Designing a minibinder against an aromatic oxygenase small subunit

Our target is the small subunit of a bacterial aromatic oxygenase.

Target sequence: MPNIPLTIELKSEVEQLLNSYVQCIDDDDLEHWPDFFTEDCLYQIIPRENHEIGLPTAVIWCDSRGMLADRVTALRHANVYQVQWYRHIISNPMISTEDGETFHVQSNYAVFKTCNDGESSVYNVGRYVDEIVRDEGVLKFKKRSAIYDTHRITTLMVIPI

Starting binder: SAQREFNEEVEALFEEREGDLLDLRDELEEALETDAPREEVMRVLERIERFKRNVTVDDPLLKAAGRLSIEAAANGIVFFFQRKILKKLREQ

Co-folded model of the target and the binder:
Amino acid sequence: MPNIPLTIELKSEVEQLLNSYVQCIDDDDLEHWPDFFTEDCLYQIIPRENHEIGLPTAVIWCDSRGMLADRVTALRHANVYQVQWYRHIISNPMISTEDGETFHVQSNYAVFKTCNDGESSVYNVGRYVDEIVRDEGVLKFKKRSAIYDTHRITTLMVIPI
Amino acid sequence: SAQREFNEEVEALFEEREGDLLDLRDELEEALETDAPREEVMRVLERIERFKRNVTVDDPLLKAAGRLSIEAAANGIVFFFQRKILKKLREQ
């Protein structure tokens, strides 16, 4: 299907959404993290190998803004001491649309973690595969999949990616 | 303490669900160790995914924490069998 050309203004809006999202997480402003999504959304974290062969398994799977909020609630009350800082670095996005209403967006990401000892290390690397729509005039994620490269499956991933 | 009581409630919620999770683990193992088709393995994995999300309690904090606890255990099961899962599905 042929793609519709994108305006500079739309590209800038998408980039602002992506940058604001990762900054929200990195600033530990998690109470606003669900606000980046539509009410009926899908957020997934999937190992690359599982994604490539079509496995239904995800490390994290949330199918509504309410489930995202529940996750923040659990993090804030069930895990009382975290001395770690996170930093996302994201690539310029690749953006396309066939209808001017749903925007398909891909970007690379790397997340670094700095622990109590002051050492920074790679926490997670992968690719975002997104569906972005306007929700009451504001761009939001209808779907965000973080497809990460490591073959290790983390049994408890506390901070969203 | 209030934190200890909360932790005990989360544990009790998990223990109430544990039997069903172990049944799913056994089904997955059986499908992987026999001649079960790819579709059977996929169906069991989908049931595990749904199991992770189905936590029903009135207290929002207990629900959220219980969901995370069950998610961790279920992910551990899938991780334990990950190599067999990939091998089985790549052969088909």

Every structure and binding effect here, however plausible, is a computed prediction and not a measurement.

Step 1. We begin with E49Y in the binder's second helix, and predicted affinity is far lower. The glutamate lies against the target's T57 and hydrogen bonds to the backbone of its A58. With tyrosine, the model cannot place the binder reliably. A bulky ring is probably a poor substitute for a flexible carboxylate beside this loop, and the starting design remains the incumbent.

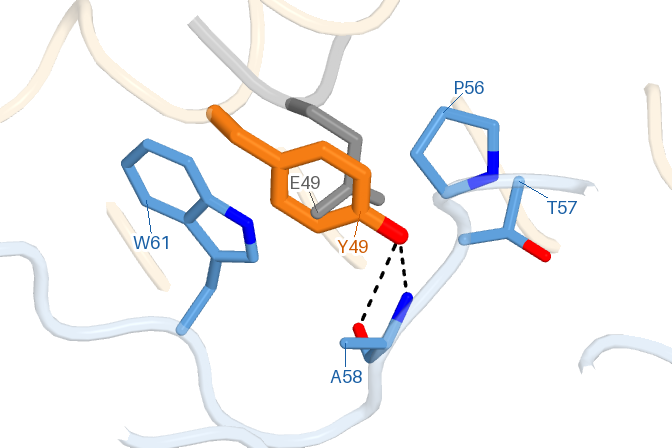
E49Y beside target P56, T57, A58 and W61, with the old side chain in gray, the new one in orange and the target's residues in blue. Each close-up shows one of several predicted models, with close polar atoms joined by dashes; the discussion ignores those that don't recur across predictions.

Step 2. At the same position, E49D is expected to give a weaker binder. Aspartate keeps the charge and still touches target T57, but the bond to the A58 backbone disappears, and the binder's Q82 leaves target I153. The side chain is one carbon shorter, so reach seems to matter as well as charge. We keep the glutamate.

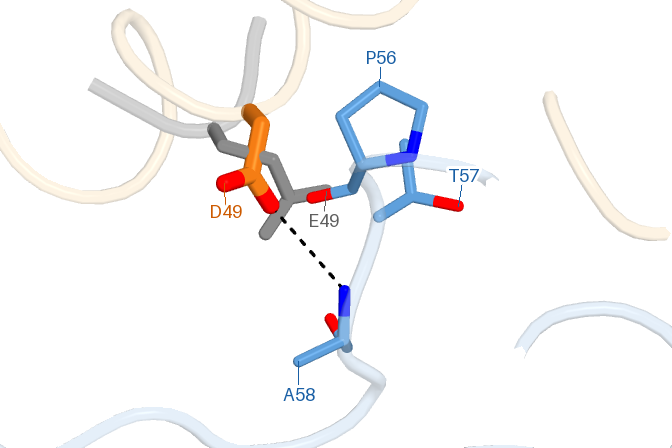
E49D with target P56, T57 and A58.

Step 3. In the binder's third helix we try E71I, and the design is much less likely to bind, by the model. The binder's E71 forms a salt bridge with the target's R71. Isoleucine offers that arginine no countercharge, which may be why no dependable complex emerges. The incumbent stays.

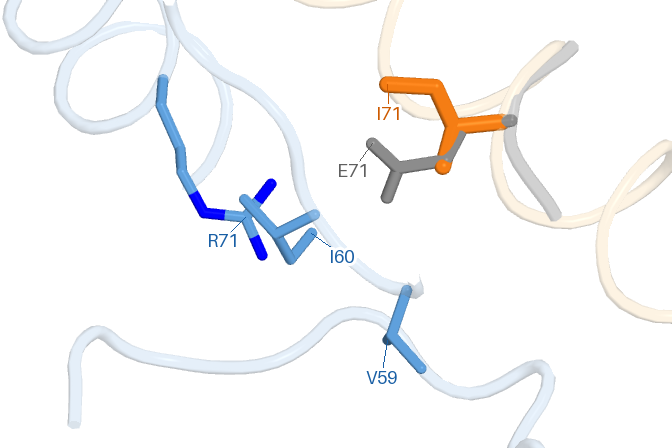
E71I with target V59, I60 and R71.

Step 4. Taken together, R67K, L68G and V78A make predicted affinity much lower. In the incumbent's third helix, R67 pairs with target D70, L68 rests on target R71 and A74, and V78 covers target T57. The variant has no trustworthy placement. Lysine keeps the charge, while glycine and alanine remove nonpolar surface and glycine can loosen a helix. We cannot separate these effects, and we keep none of the mutations.

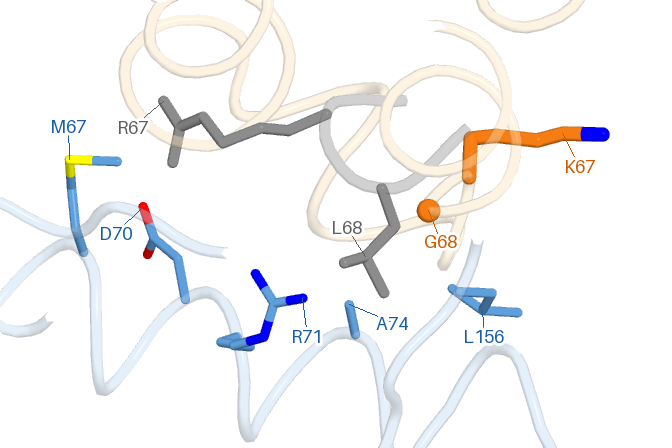
L68G and R67K, with the variant laid onto the earlier design's pose, near target M67, D70, R71, A74 and L156.

Step 5. With L86M, late in the third helix, we expect a stronger binder. Leucine touches target E49 and I53, and methionine extends that to N50 and L55. The binder's L45 also gains target L55, although its A64, Q82 and I85 lose contact with target A74, I153 and L55, respectively. A flexible nonpolar chain may fit this patch well in the present setting. This design becomes the incumbent.

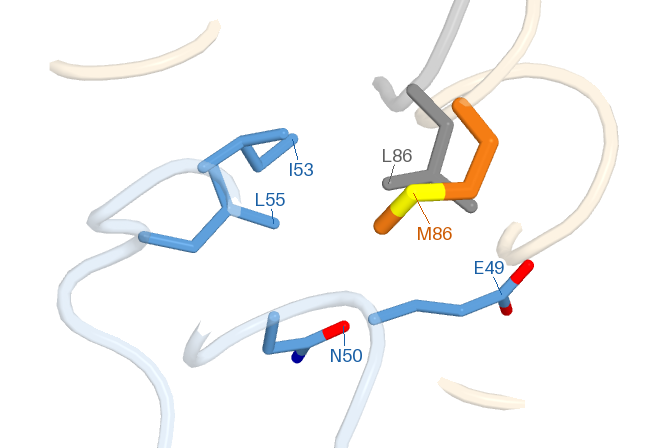
L86M with target E49, N50, I53 and L55.

Step 6. Now E49Y comes with A72S and Q82M, and the model finds binding far less likely. It cannot settle on an arrangement for the complex. The incumbent's E49 contacts target P56, T57 and the A58 backbone, its A72 only grazes target T155 and L156, and its Q82 hydrogen bonds to target N50. Methionine is ill suited to that bond, but step 1 suggests the tyrosine could account for the loss by itself. All three are dropped.

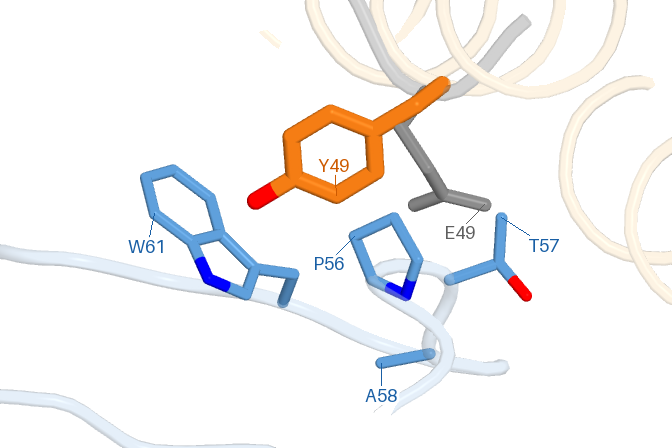
E49Y with target P56, T57, A58 and W61.

Step 7. Combining K52R, L68A and R83M gives what should be a far weaker binder, by the model, and its position is uncertain. Before the mutations, the binder's K52 bonds to the target's A58 backbone, L68 sits on target A74 and L75, and R83 pairs with target E49 while touching H151. Shrinking L68 has now accompanied a large loss twice, though a reshaped donor and a missing charge could contribute here too. The incumbent holds.

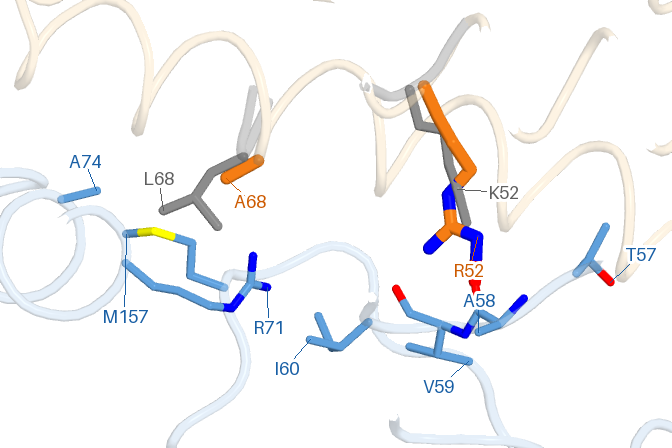
K52R and L68A among target T57, A58, V59, I60, R71, A74 and M157.

Step 8. For A64P, near the start of the third helix, predicted affinity is lower. Alanine touches target D70, whereas proline sits against T73 and A74. The binder's V57 picks up target M67, but its L61 loses target T73 and H77, and its L45 loses target P56. Proline often suits a helix's first turn, yet in this background it seems to shift neighboring contacts unfavorably. We stay with the incumbent.

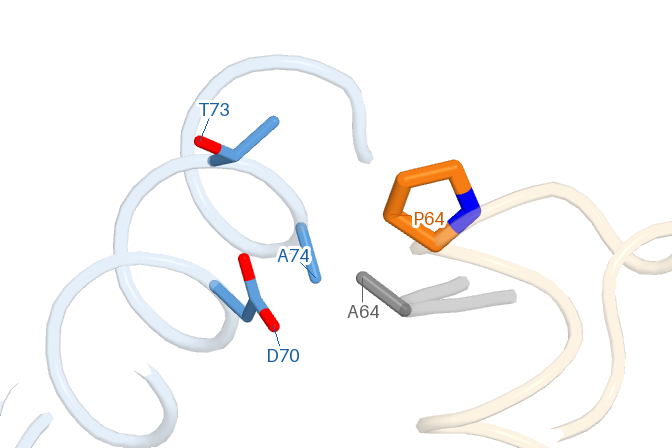
A64P with target D70, T73 and A74.

Step 9. Reversing a charge in the second helix with R53E leaves the design far less likely to bind, by the model. Arginine lies against the target's W61, while glutamate finds no lasting partner. The salt bridge from binder R83 to target E49 also goes. A long, positive side chain plausibly suits the tryptophan ring better than a carboxylate does, and we retain R53.

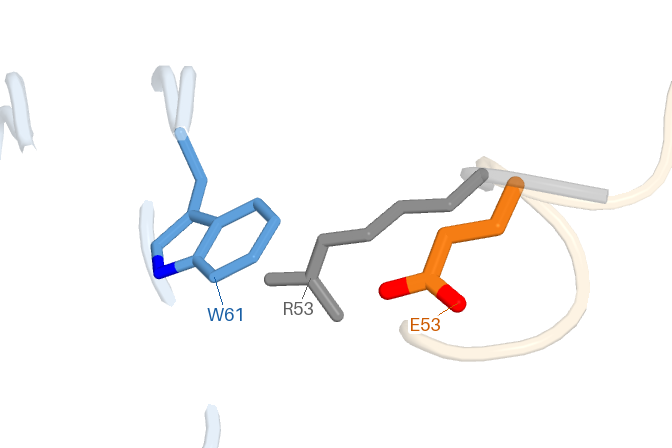
R53E beside target W61.

Step 10. We apply Q82N, M86L and L89M in the third helix, and predicted affinity is higher. The shorter N82 preserves the hydrogen bond to target N50. The restored L86 touches target E49, N50 and I53, and M89 covers target I53 and L55 as leucine did. The binder's F79 gains target P47, while its L45 loses target L55 and T57. These similar contacts do not single out a cause, but methionine at 86 is evidently dispensable in this combination. We have a new incumbent.

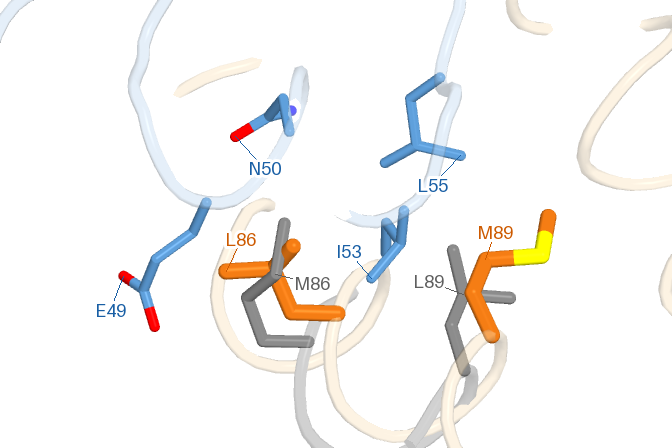
M86L and L89M with target E49, N50, I53 and L55.

Step 11. The set A64Q, E71L and N75L is expected to bind much more weakly, and the model offers no reliable complex. The incumbent's A64 fits against target D70 and A74, its E71 pairs with target R71, and its N75 bonds to the backbone of target V59. Leucine can make neither polar interaction. That echoes step 3, although the larger residue at 64 may also play a part. We carry nothing forward.

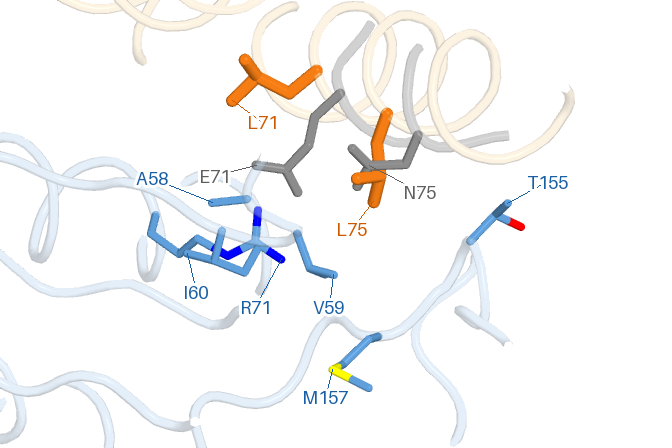
N75L and E71L among target A58, V59, I60, R71, T155 and M157.

Step 12. Predicted affinity is much lower with Q3S, M42S and N75I, and the binder's location is again unresolved. Its Q3, in the first helix, only brushes target H77, whereas M42 covers target L55 and P56, and N75 bonds to the V59 backbone. Serine supplies little nonpolar surface, and an isoleucine side chain cannot hydrogen bond. Either could matter, so the cause stays open and the incumbent stays in place.

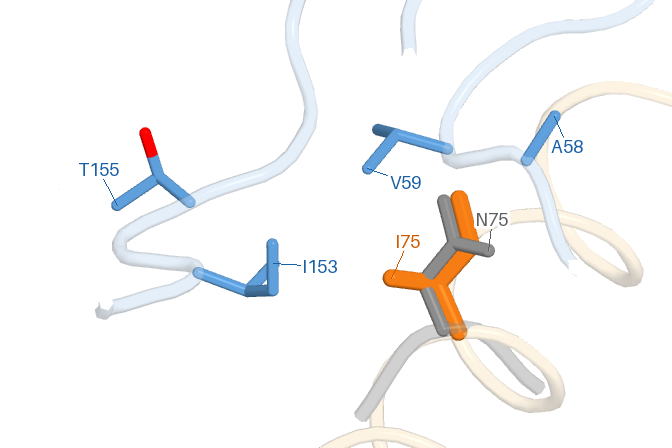
N75I with target A58, V59, I153 and T155.

Step 13. Together, E46R, A64P and G66L make binding more likely, by the model. The binder's R46 touches target P56 just as glutamate did. P64 keeps target D70 and A74 and adds T73, while position 66 has no persistent target contact before or after. Binder M42 loses target L55, and binder L61 loses target T73. The contacts explain little, though replacing glycine might steady the third helix. Since A64P alone lowered predicted affinity in step 8, we credit only the combination, which becomes the incumbent.

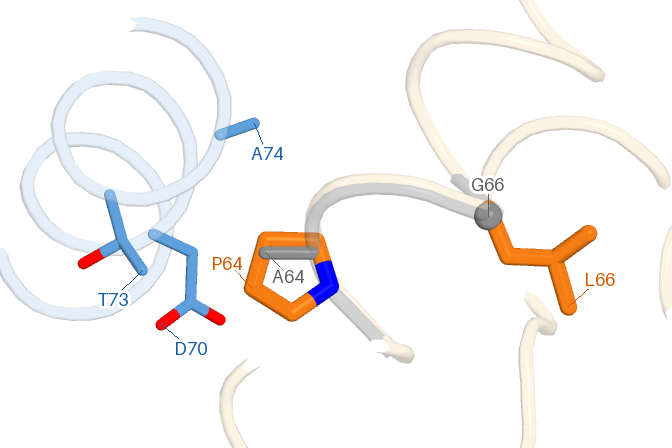
A64P and G66L with target D70, T73 and A74.

Step 14. From L45R, K52F and L86M we expect a far weaker binder, with no convincing placement. In the incumbent, L45 rests on target P56, K52 bonds to the target's A58 backbone, and L86 touches target E49, N50 and I53. L86M helped in step 5, so suspicion falls mainly on the charge introduced at 45 and the donor removed at 52, though neither is tested alone. We discard the set.

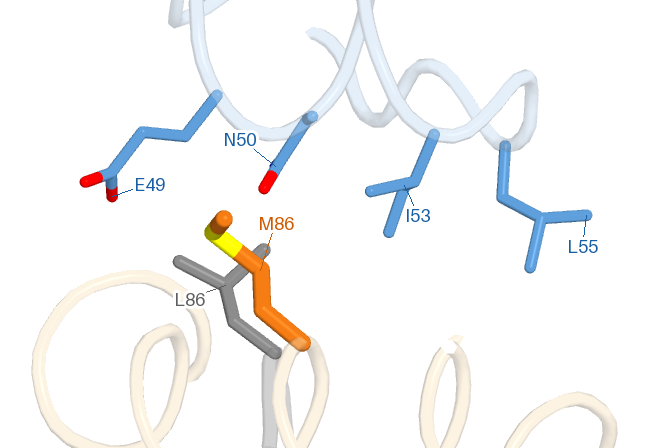
L86M with target E49, N50, I53 and L55.

Step 15. With Q3W, E49D and N82D, predicted affinity is far lower. Tryptophan keeps contact with target N79 but loses glutamine's bond to the target's H77 backbone. D49 merely skims the loop where glutamate lay against target P56 and T57. D82 gives up the bond to target N50 and only grazes R152. Binder L86 loses N50 too, while binder L45 gains target T57. Each mutation weakens a contact, so the loss may be shared, and the incumbent is unchanged.

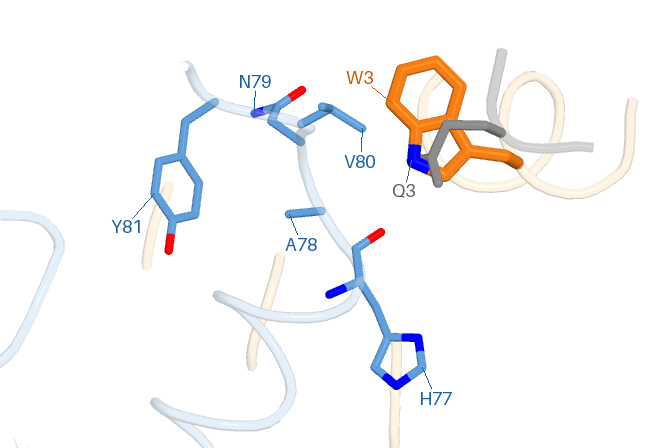
Q3W with target H77, A78, N79, V80 and Y81.

Step 16. The design carrying Q3Y, L45F and F79N is less likely to bind, by the model. Y3 loses the backbone bond and hardly reaches target H77 and N79. F45 spreads from target P56 onto L55 and T57. The binder's new N79 touches target I153 and bonds to its backbone, but abandons P47 and V59. Binder M42 gains target L55, N75 gains I153, V78 trades T57 for I153, and R46 leaves P56. The additions apparently do not offset the losses, and we keep the incumbent.

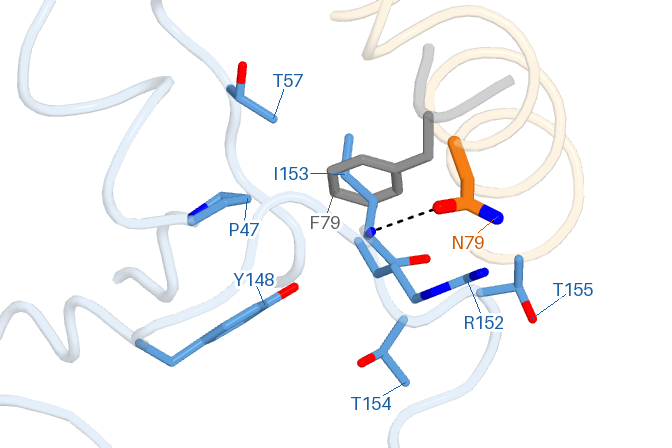
F79N among target P47, T57, Y148, R152, I153, T154 and T155.

Step 17. F6W, L45F and R53K yield a much lower predicted affinity. W6 still touches target H77, K53 still touches target W61, and F45 again spans target L55, P56 and T57. However, binder M42 moves from P56 to L55, R46 loses P56, and R67 loses its salt bridge to target D70. The larger ring at 45 may displace its neighbors, since R46 also left P56 in step 16, but no variant isolates it. The incumbent stands.

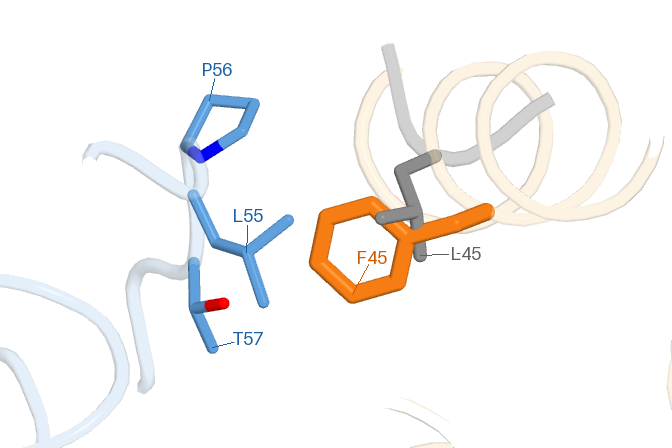
L45F with target L55, P56 and T57.

The best design overall is the one from step 13, carrying E46R, A64P, G66L, Q82N and L89M relative to the start. Its modelled interface is confident, and it is expected to be a far stronger binder than the starting design.

Final binder: SAQREFNEEVEALFEEREGDLLDLRDELEEALETDAPREEVMRVLRRIERFKRNVTVDDPLLKPALRLSIEAAANGIVFFFNRKILKKMREQ

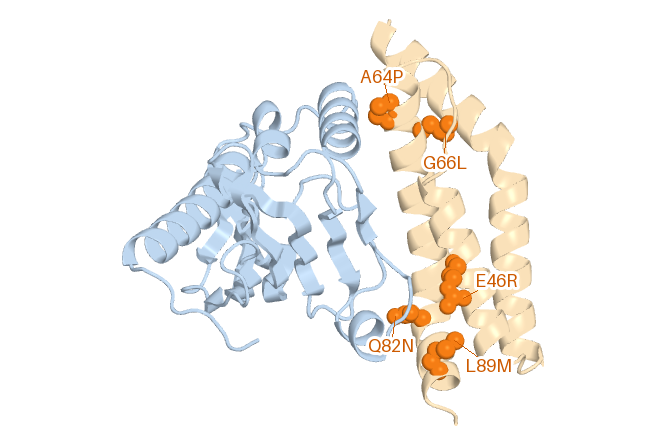
The whole final complex, with the target in pale blue, the binder in pale orange and the side chains that differ from the start as orange spheres.

So what does this target want? The predictions favor an interface carried mainly by the binder's second and third helices. The clearest evidence, from single mutations, supports a full-length glutamate at 49 against target P56 and T57, arginine at 53 against target W61, and an acid at 71 facing target R71.

Less directly, they favor polar partners for exposed target groups: binder Q3 for the H77 backbone, K52 for the A58 backbone, R67 for D70, N75 for the V59 backbone, and a neutral amide at 82 for N50. Nonpolar side chains complete the fit, with binder M42 and L45 on target P56, L68 on A74, V78 on T57, and F79 on P47, V59 and I153. Leucine or methionine serves at 86 and 89, near target I53 and L55.

The predictions argue against shortening or enlarging binder E49, reversing the charge at 53, or making 71 nonpolar. Shrinking L68, making N75 nonpolar and putting rings at 3 or 45 also look unfavorable, though these were tested only in combination. Proline at 64 is favored only together with R46 and L66, so it should be judged in the design that carries it.